# Side-chain changes at a minibinder's interface with a DUF3168 protein

The site on this DUF3168 domain-containing protein poses a mixed chemical problem. Its helices and strands expose aliphatic and aromatic side chains among lysines and an arginine, so a binder must cover nonpolar surface while leaving those charges paired or solvated. The starting design is a minibinder of 73 residues in three helices. All structures and binding effects here are model predictions, and experiments might show otherwise.

Target sequence: MNQEIYDLIFKRIQDLGYDCYPFLPKEGTAYPFVVLGEVDLKPKATKSFSLGQASIFIHIWTKKESRKECETMCQKIGLACHKFTSPHIWILLDGSTRVLADNTTNDILWHGVLNLTYKFY

Starting binder sequence: SREQQLNALFNSRVARDLLEDNQRVLRRLIEYRRKHAAPGSGLARELEQRIRDPKQDIRMLKRVLARAIAREQ

This is the structural model for those sequences.
Amino acid sequence: MNQEIYDLIFKRIQDLGYDCYPFLPKEGTAYPFVVLGEVDLKPKATKSFSLGQASIFIHIWTKKESRKECETMCQKIGLACHKFTSPHIWILLDGSTRVLADNTTNDILWHGVLNLTYKFY
Amino acid sequence: SREQQLNALFNSRVARDLLEDNQRVLRRLIEYRRKHAAPGSGLARELEQRIRDPKQDIRMLKRVLARAIAREQ
Repeated sequence: MNQEIYDLIFKRIQDLGYDCYPFLPKEGTAYPFVVLGEVDLKPKATKSFSLGQASIFIHIWTKKESRKECETMCQKIGLACHKFTSPHIWILLDGSTRVLADNTTNDILWHGVLNLTYKFY
Repeated sequence: SREQQLNALFNSRVARDLLEDNQRVLRRLIEYRRKHAAPGSGLARELEQRIRDPKQDIRMLKRVLARAIAREQ
């Protein structure tokens, strides 16, 4: 379950033309890029099959001059990742977005955070 | 609106892919309900609600796709 929704989202982000990584890439990696966070799966146990929910965080990084690009990337990814099928059926229940200035180093970056929650069947 | 955002952000290729995804989800939800949900059950009521989403989205995405095709000619 975790790997299924993770892989579906990863591929969809790549199909939008974005660089997507399973973990924060090495210093010097070109902006913008996307990092897929962990999946939190809460399966609903039933007899022969389960209905459940999954949440994932998606992280977007853009240069300090590019706040609007960060916001646009968050919008495109959220809109493109609304529904999936194979082998389960995944339907977005809720999504939230935050865009934050990240100034923990010498360089200021824009950090977009999407939290997407799906129900699956 | 979500339709206005889709019109602004996506070309015909992405719009078509999203439309096809929704069509597949609709077919799969209808079949899932038929196979697994007893009439009048909580699962049946949930699936009835879930089926409304892709039906609405298909109508919207057909409009988005048509507009994208027109822009690209």

Each mutant is compared with the reference, the best design so far, which is initially the starting binder. Residues belong to the binder unless marked as the target's.

## Helix 2 and its surroundings

L18N is predicted to make the binder hold the target about as well as before. L18, in helix 2, rests against target A80, whereas the asparagine hydrogen-bonds to the backbone of target L92 in a different pose. Since the binder moves, this says little about whether the original spot accepts a polar group. L18 stays.

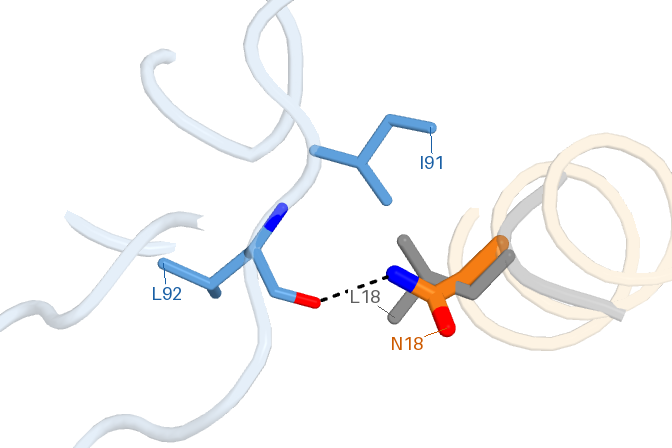
L18N is shown near target I91 and L92, with the old binder overlaid on the new pose, the old side chain gray, the new one orange and target residues blue. Throughout, dashed lines are the polar contacts of just the one model drawn; the discussion ignores those that don't recur across predictions.

For N22Y, the computed call is far worse binding. N22, in helix 2, lies against target K83 and hydrogen-bonds to it, but the mutant cannot be placed reliably. The aromatic ring may be too bulky for a space that suits a small amide, and N22 is kept.

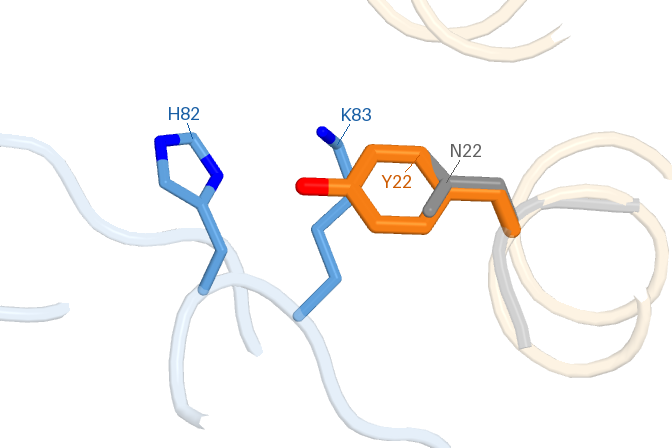
N22Y is overlaid on the earlier design's pose, beside target H82 and K83.

Here F10I + D21N + Y32W is examined, and predicted binding is greatly diminished. In the reference, loop residue F10 covers target K76 and L79, while in helix 2, D21 forms a salt bridge with target R12 and Y32 meets target Y121. The mutant removes a ring, neutralizes a charge and enlarges another ring. It has no dependable pose, the effects cannot be separated, and none of the changes is kept.

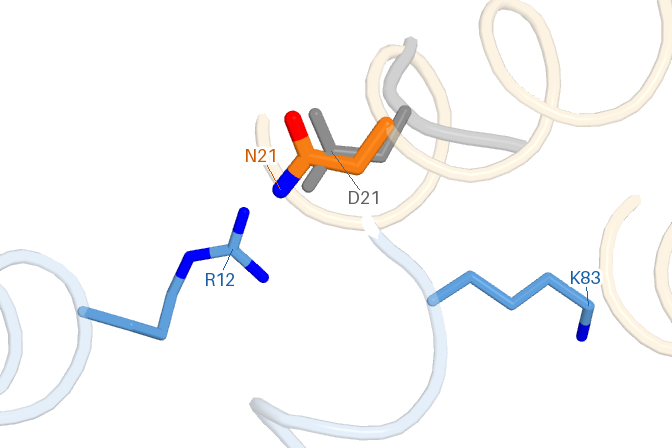
D21N is overlaid on the earlier design's pose, with target R12 and K83.

## Contacts from helices 1 and 3

As a variant of the reference, Q5M + F10R + L47I is a stronger predicted binder. In helix 1, Q5 only grazes target Q75 and L79, whereas M5 lies against both and against target K76. R10 gives up the phenylalanine's contacts and finds no lasting partner. In helix 3, I47 turns a marginal contact with target Y121 into a firm one.

The pose also shifts, bringing V14 against target D15, L18 against target R12, and D17 near the like charge of target D15. Improved nonpolar contact may outweigh the costs, although this mutant alone cannot assign credit. It becomes the reference, with all three changes.

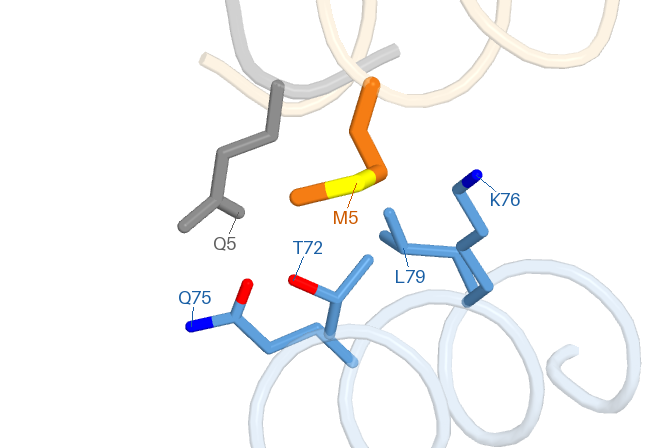
Q5M is shown with target T72, Q75, K76 and L79.

Our calculations indicate that the reversion M5Q is roughly neutral toward complex formation. M5 contacts target Q75, K76 and L79, while Q5, in a different pose, meets target I89 and hydrogen-bonds to the backbone of target P87. Methionine thus seems unnecessary for the preceding gain, though the altered pose complicates the comparison. M5 remains.

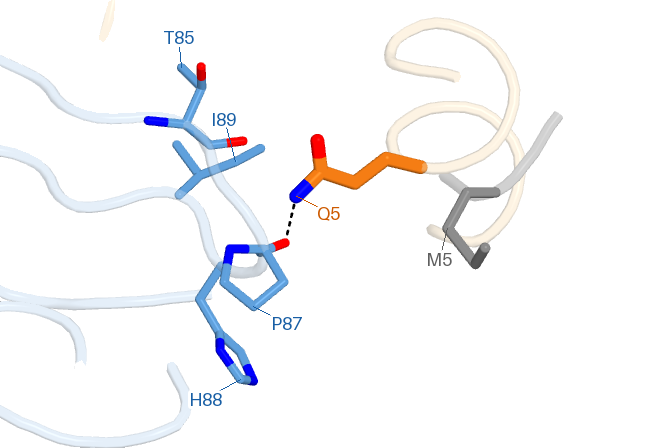
M5Q is shown with target T85, P87, H88 and I89, the old binder superimposed on the new pose.

The reversion I47L is predicted to make the binder hold the target far more weakly. I47 sits against target Y121, but with leucine the binder adopts another pose, in which this position meets target L79. The two residues are isomers, so shape is the likely cause: branching near the backbone may help seat helix 3 against the tyrosine. I47 is retained.

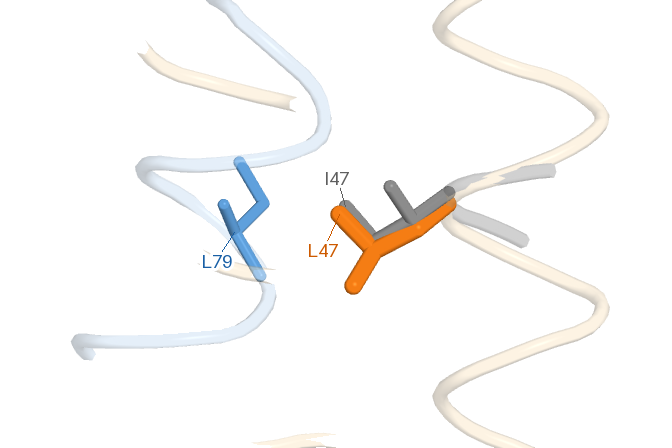
I47L is shown with target L79, the old binder superimposed on the new pose.

For P54T, the computed call is better binding. Both residues contact target K83 from helix 3. N22 and D53 lose their close contact with that lysine, as does L29 with target Y121, so the contacts do not explain the gain. Threonine restores the backbone NH that proline lacks and may let the helix settle more favorably. This mutant becomes the reference.

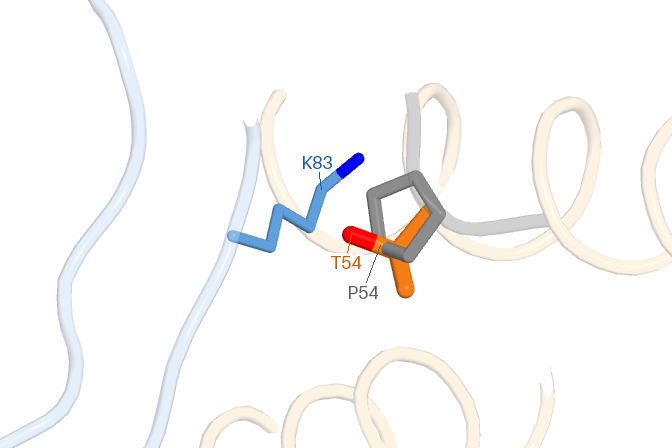
P54T is shown beside target K83.

## Around the target's charged side chains

Here M5Q + V14E + D21E is examined, and modelled binding is diminished. Q5 keeps only a glancing contact with target L79. In helix 2, V14's contact with target D15 gives way to a salt bridge from E14 to target K76, while E21 keeps the bridge to target R12 and adds a hydrogen bond to the backbone of target T85.

Among other adjustments, L18 leaves target R12, R24 leaves target T85, and R50 approaches the like charge of target K119. The added polar bonds may not repay these costs and the shedding of water. The reference is unchanged.

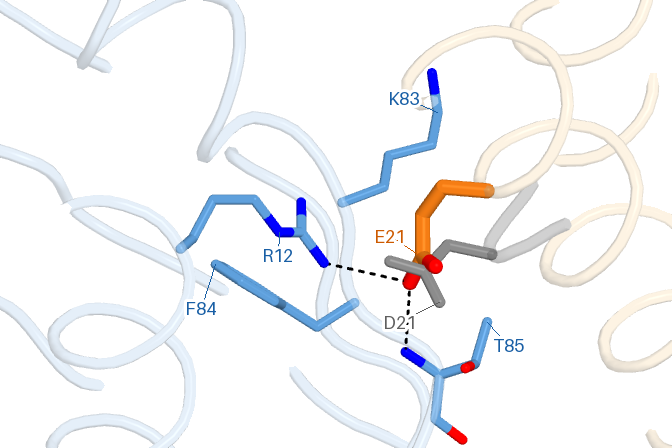
D21E is shown with target R12, K83, F84 and T85.

As a variant of the reference, R24Y + H36F + E46W is a far weaker predicted binder. In helix 2 of the reference, R24 touches target T85 and H36 touches target F49. E46, in helix 3, forms a salt bridge with target K119 and a hydrogen bond with target Y121. The mutant yields no trustworthy pose. Crowding by the new rings or loss of the salt bridge could be responsible, and all three changes are dropped.

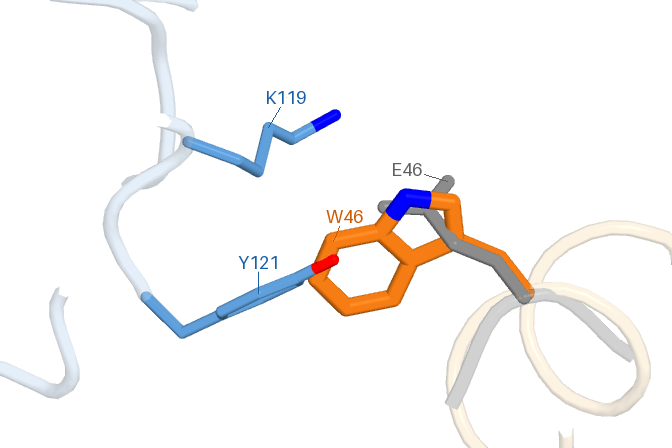
E46W is overlaid on the earlier design's pose, with target K119 and Y121.

Our calculations indicate that T54I disfavors complex formation. Isoleucine still meets target K83, while N22 regains close contact with that lysine and L29 with target Y121. Isoleucine also has a backbone NH, so removing proline is unlikely to be threonine's whole advantage. A small polar side chain may suit the lysine's surroundings better than either nonpolar alternative. T54 stays.

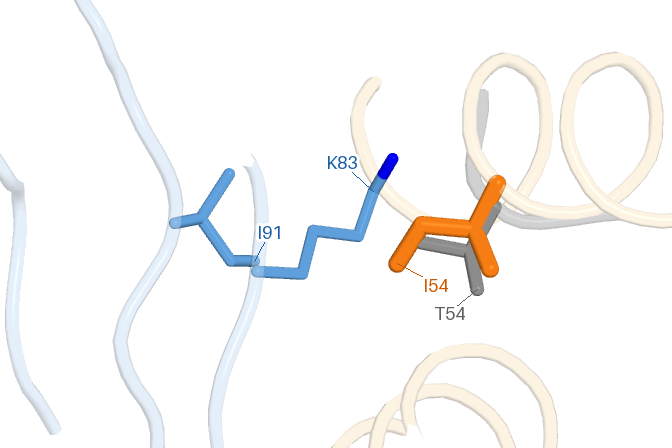
T54I is shown with target K83 and I91.

The reversion R10F is predicted to make the binder hold the target more tightly. R10 has no persistent partner, whereas the phenylalanine reaches from the loop to target K76, L79 and A80. A ring probably suits these nonpolar groups, including the lysine's hydrocarbon stem, better than another positive charge does.

Elsewhere, R2 gains a hydrogen bond to target H82 but nears the like charge of target K83, and D17 moves away from target D15. M5 and L18 lose contact with target Q75 and R12, respectively. This mutant becomes the reference, and it suggests that the earlier triple mutant gained despite F10R.

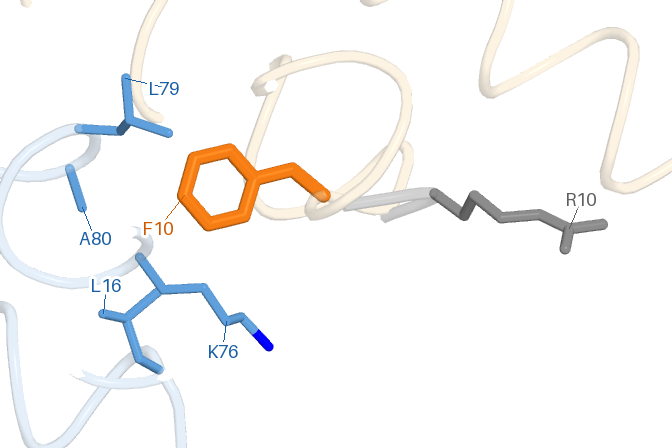
R10F is shown with target L16, K76, L79 and A80, the old binder superimposed on the new pose.

## Along the target's strands

For R50V, the computed call is no appreciable difference. R50, in helix 3, lies across target I91 and Y121 and hydrogen-bonds to the tyrosine. Valine keeps only the contact with target I91, while L29 loses that same partner and Y32 loses target F49. The arginine's reach and hydrogen bond appear to add little net benefit. The reference keeps R50.

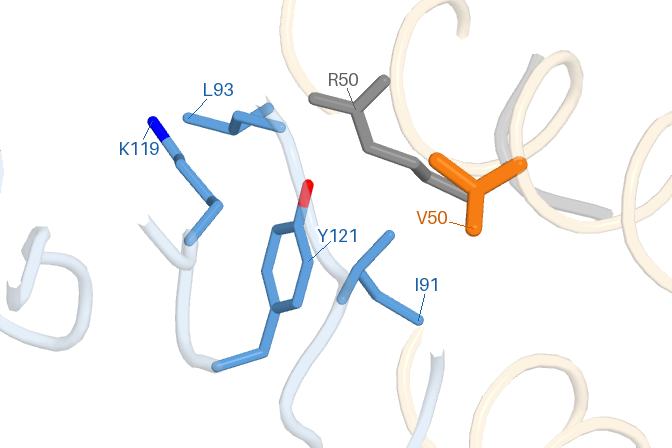
R50V is shown with target I91, L93, K119 and Y121.

Here D21E is examined alone, and predicted binding is essentially unaffected. The longer acid preserves the salt bridge to target R12, touches target F84 and hydrogen-bonds to the backbone of target T85, while Y32 loses target F49. Either acid seems adequate, and D21 stays. With D21E and M5Q each neutral alone, V14E is the likeliest cause of their triple mutant's decline, although the backgrounds differ and V14E is not isolated.

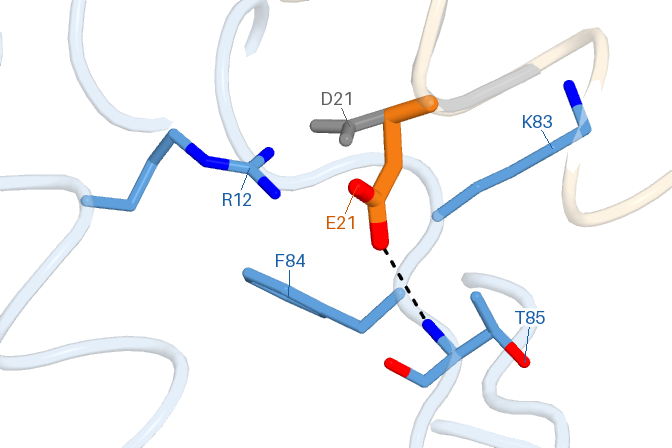
D21E is shown beside target R12, K83, F84 and T85.

As a variant of the reference, R13N + E46Y + I47M is expected to be a much weaker binder. In helix 2, N13 loses the arginine's hydrogen bond to the backbone of target D15. Y46 contacts target F49 and Y121 and hydrogen-bonds to target K119 and Y121, but cannot replace the salt bridge. M47 only brushes target Y121, and both Y32 and H36 leave target F49. The result fits a preference for an acid at 46 and isoleucine at 47, without showing which loss matters most. None of the changes is kept.

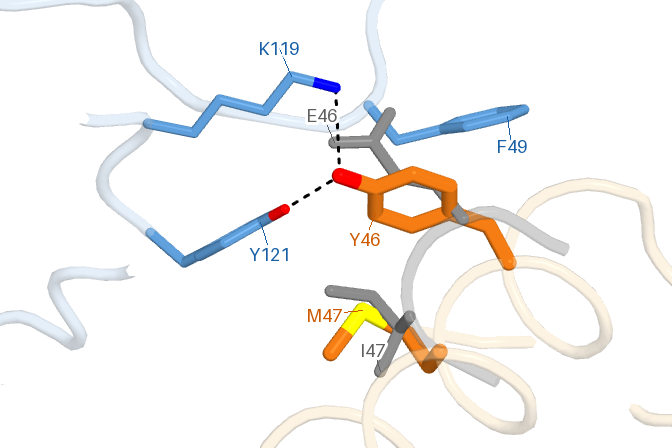
E46Y + I47M is shown with target F49, K119 and Y121.

## The target surface from Q75 to K83

Our calculations indicate that M5L is about neutral toward complex formation. M5 rests on target L79, while leucine only skims target Q75 and L79. As with M5Q, the methionine's contact appears dispensable. The reference is unchanged.

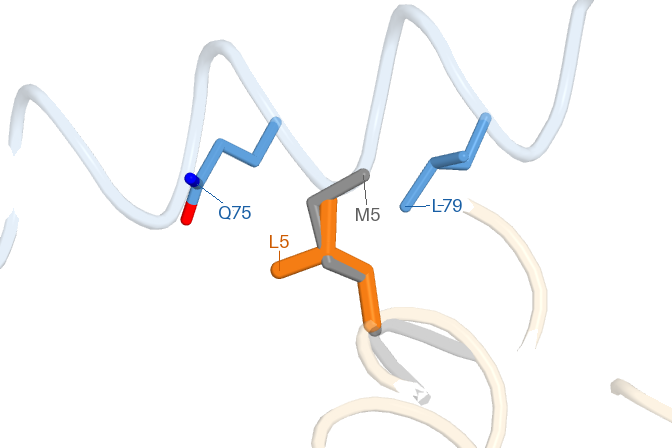
M5L is shown with target Q75 and L79.

L9Q is predicted to leave binding much as it is. In helix 1, glutamine preserves the leucine's contact with target K76 and adds a hydrogen bond to target Q75, which M5 now also meets. The new bond may merely replace bonds to water, giving no net gain. L9 remains.

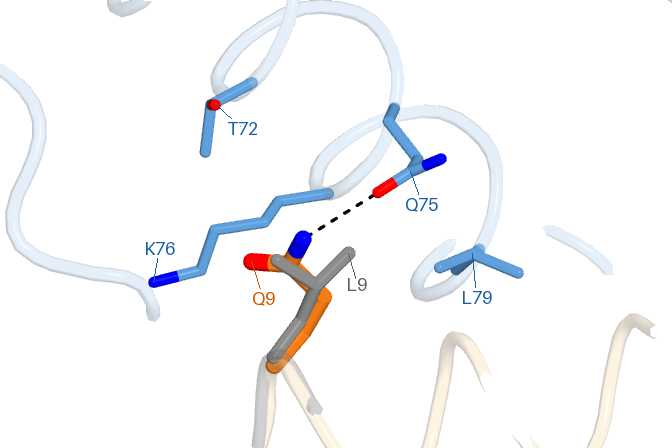
L9Q is shown with target T72, Q75, K76 and L79.

For D57E, the computed call is no real difference. D57, in helix 3, forms a salt bridge with target K83, whereas glutamate makes only faint contact with target H82 and K83. R50 loses close contact with target Y121, and R2 moves away from the like charge of target K83. The bridge may contribute little, or reduced repulsion may offset its loss. D57 is kept.

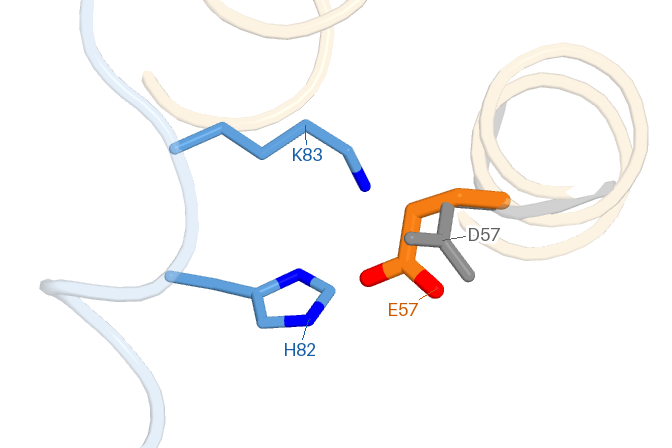
D57E is shown with target H82 and K83.

## The whole interface

The best design overall is the starting binder with Q5M + L47I + P54T, position 10 having returned to phenylalanine. It is predicted to bind far better than the start, and its interface is modelled with confidence.

Final binder sequence: SREQMLNALFNSRVARDLLEDNQRVLRRLIEYRRKHAAPGSGLAREIEQRIRDTKQDIRMLKRVLARAIAREQ

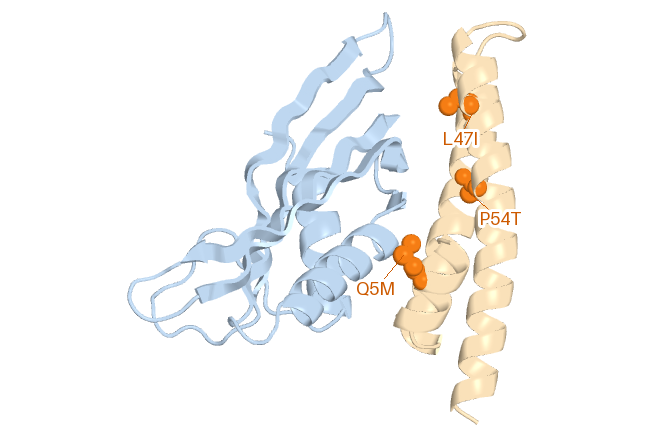
The final complex is shown with the target pale blue, the binder pale orange and the side chains that differ from the start as orange spheres.

The predictions favor a binder that covers both the target's helical surface and its strands. Single changes support phenylalanine at 10 against target K76, L79 and A80, and isoleucine at 47 against target Y121. Beside target K83 they favor compact polar residues, with threonine at 54 and asparagine at 22. Acids at 21 and 46, paired with target R12 and K119, also look worth keeping, although they are removed only alongside other changes. In the final model, L6, L18, V25, L29, Y32 and L43 supply further nonpolar cover.

Positions 5, 9, 50 and 57 tolerate the replacements tried, and extra hydrogen bonds from 9 or 21 bring no predicted gain. The predictions argue against arginine at 10, tyrosine at 22, leucine at 47, and proline or isoleucine at 54. Less directly, they disfavor glutamate at 14 and an aromatic ring in place of the acid at 46.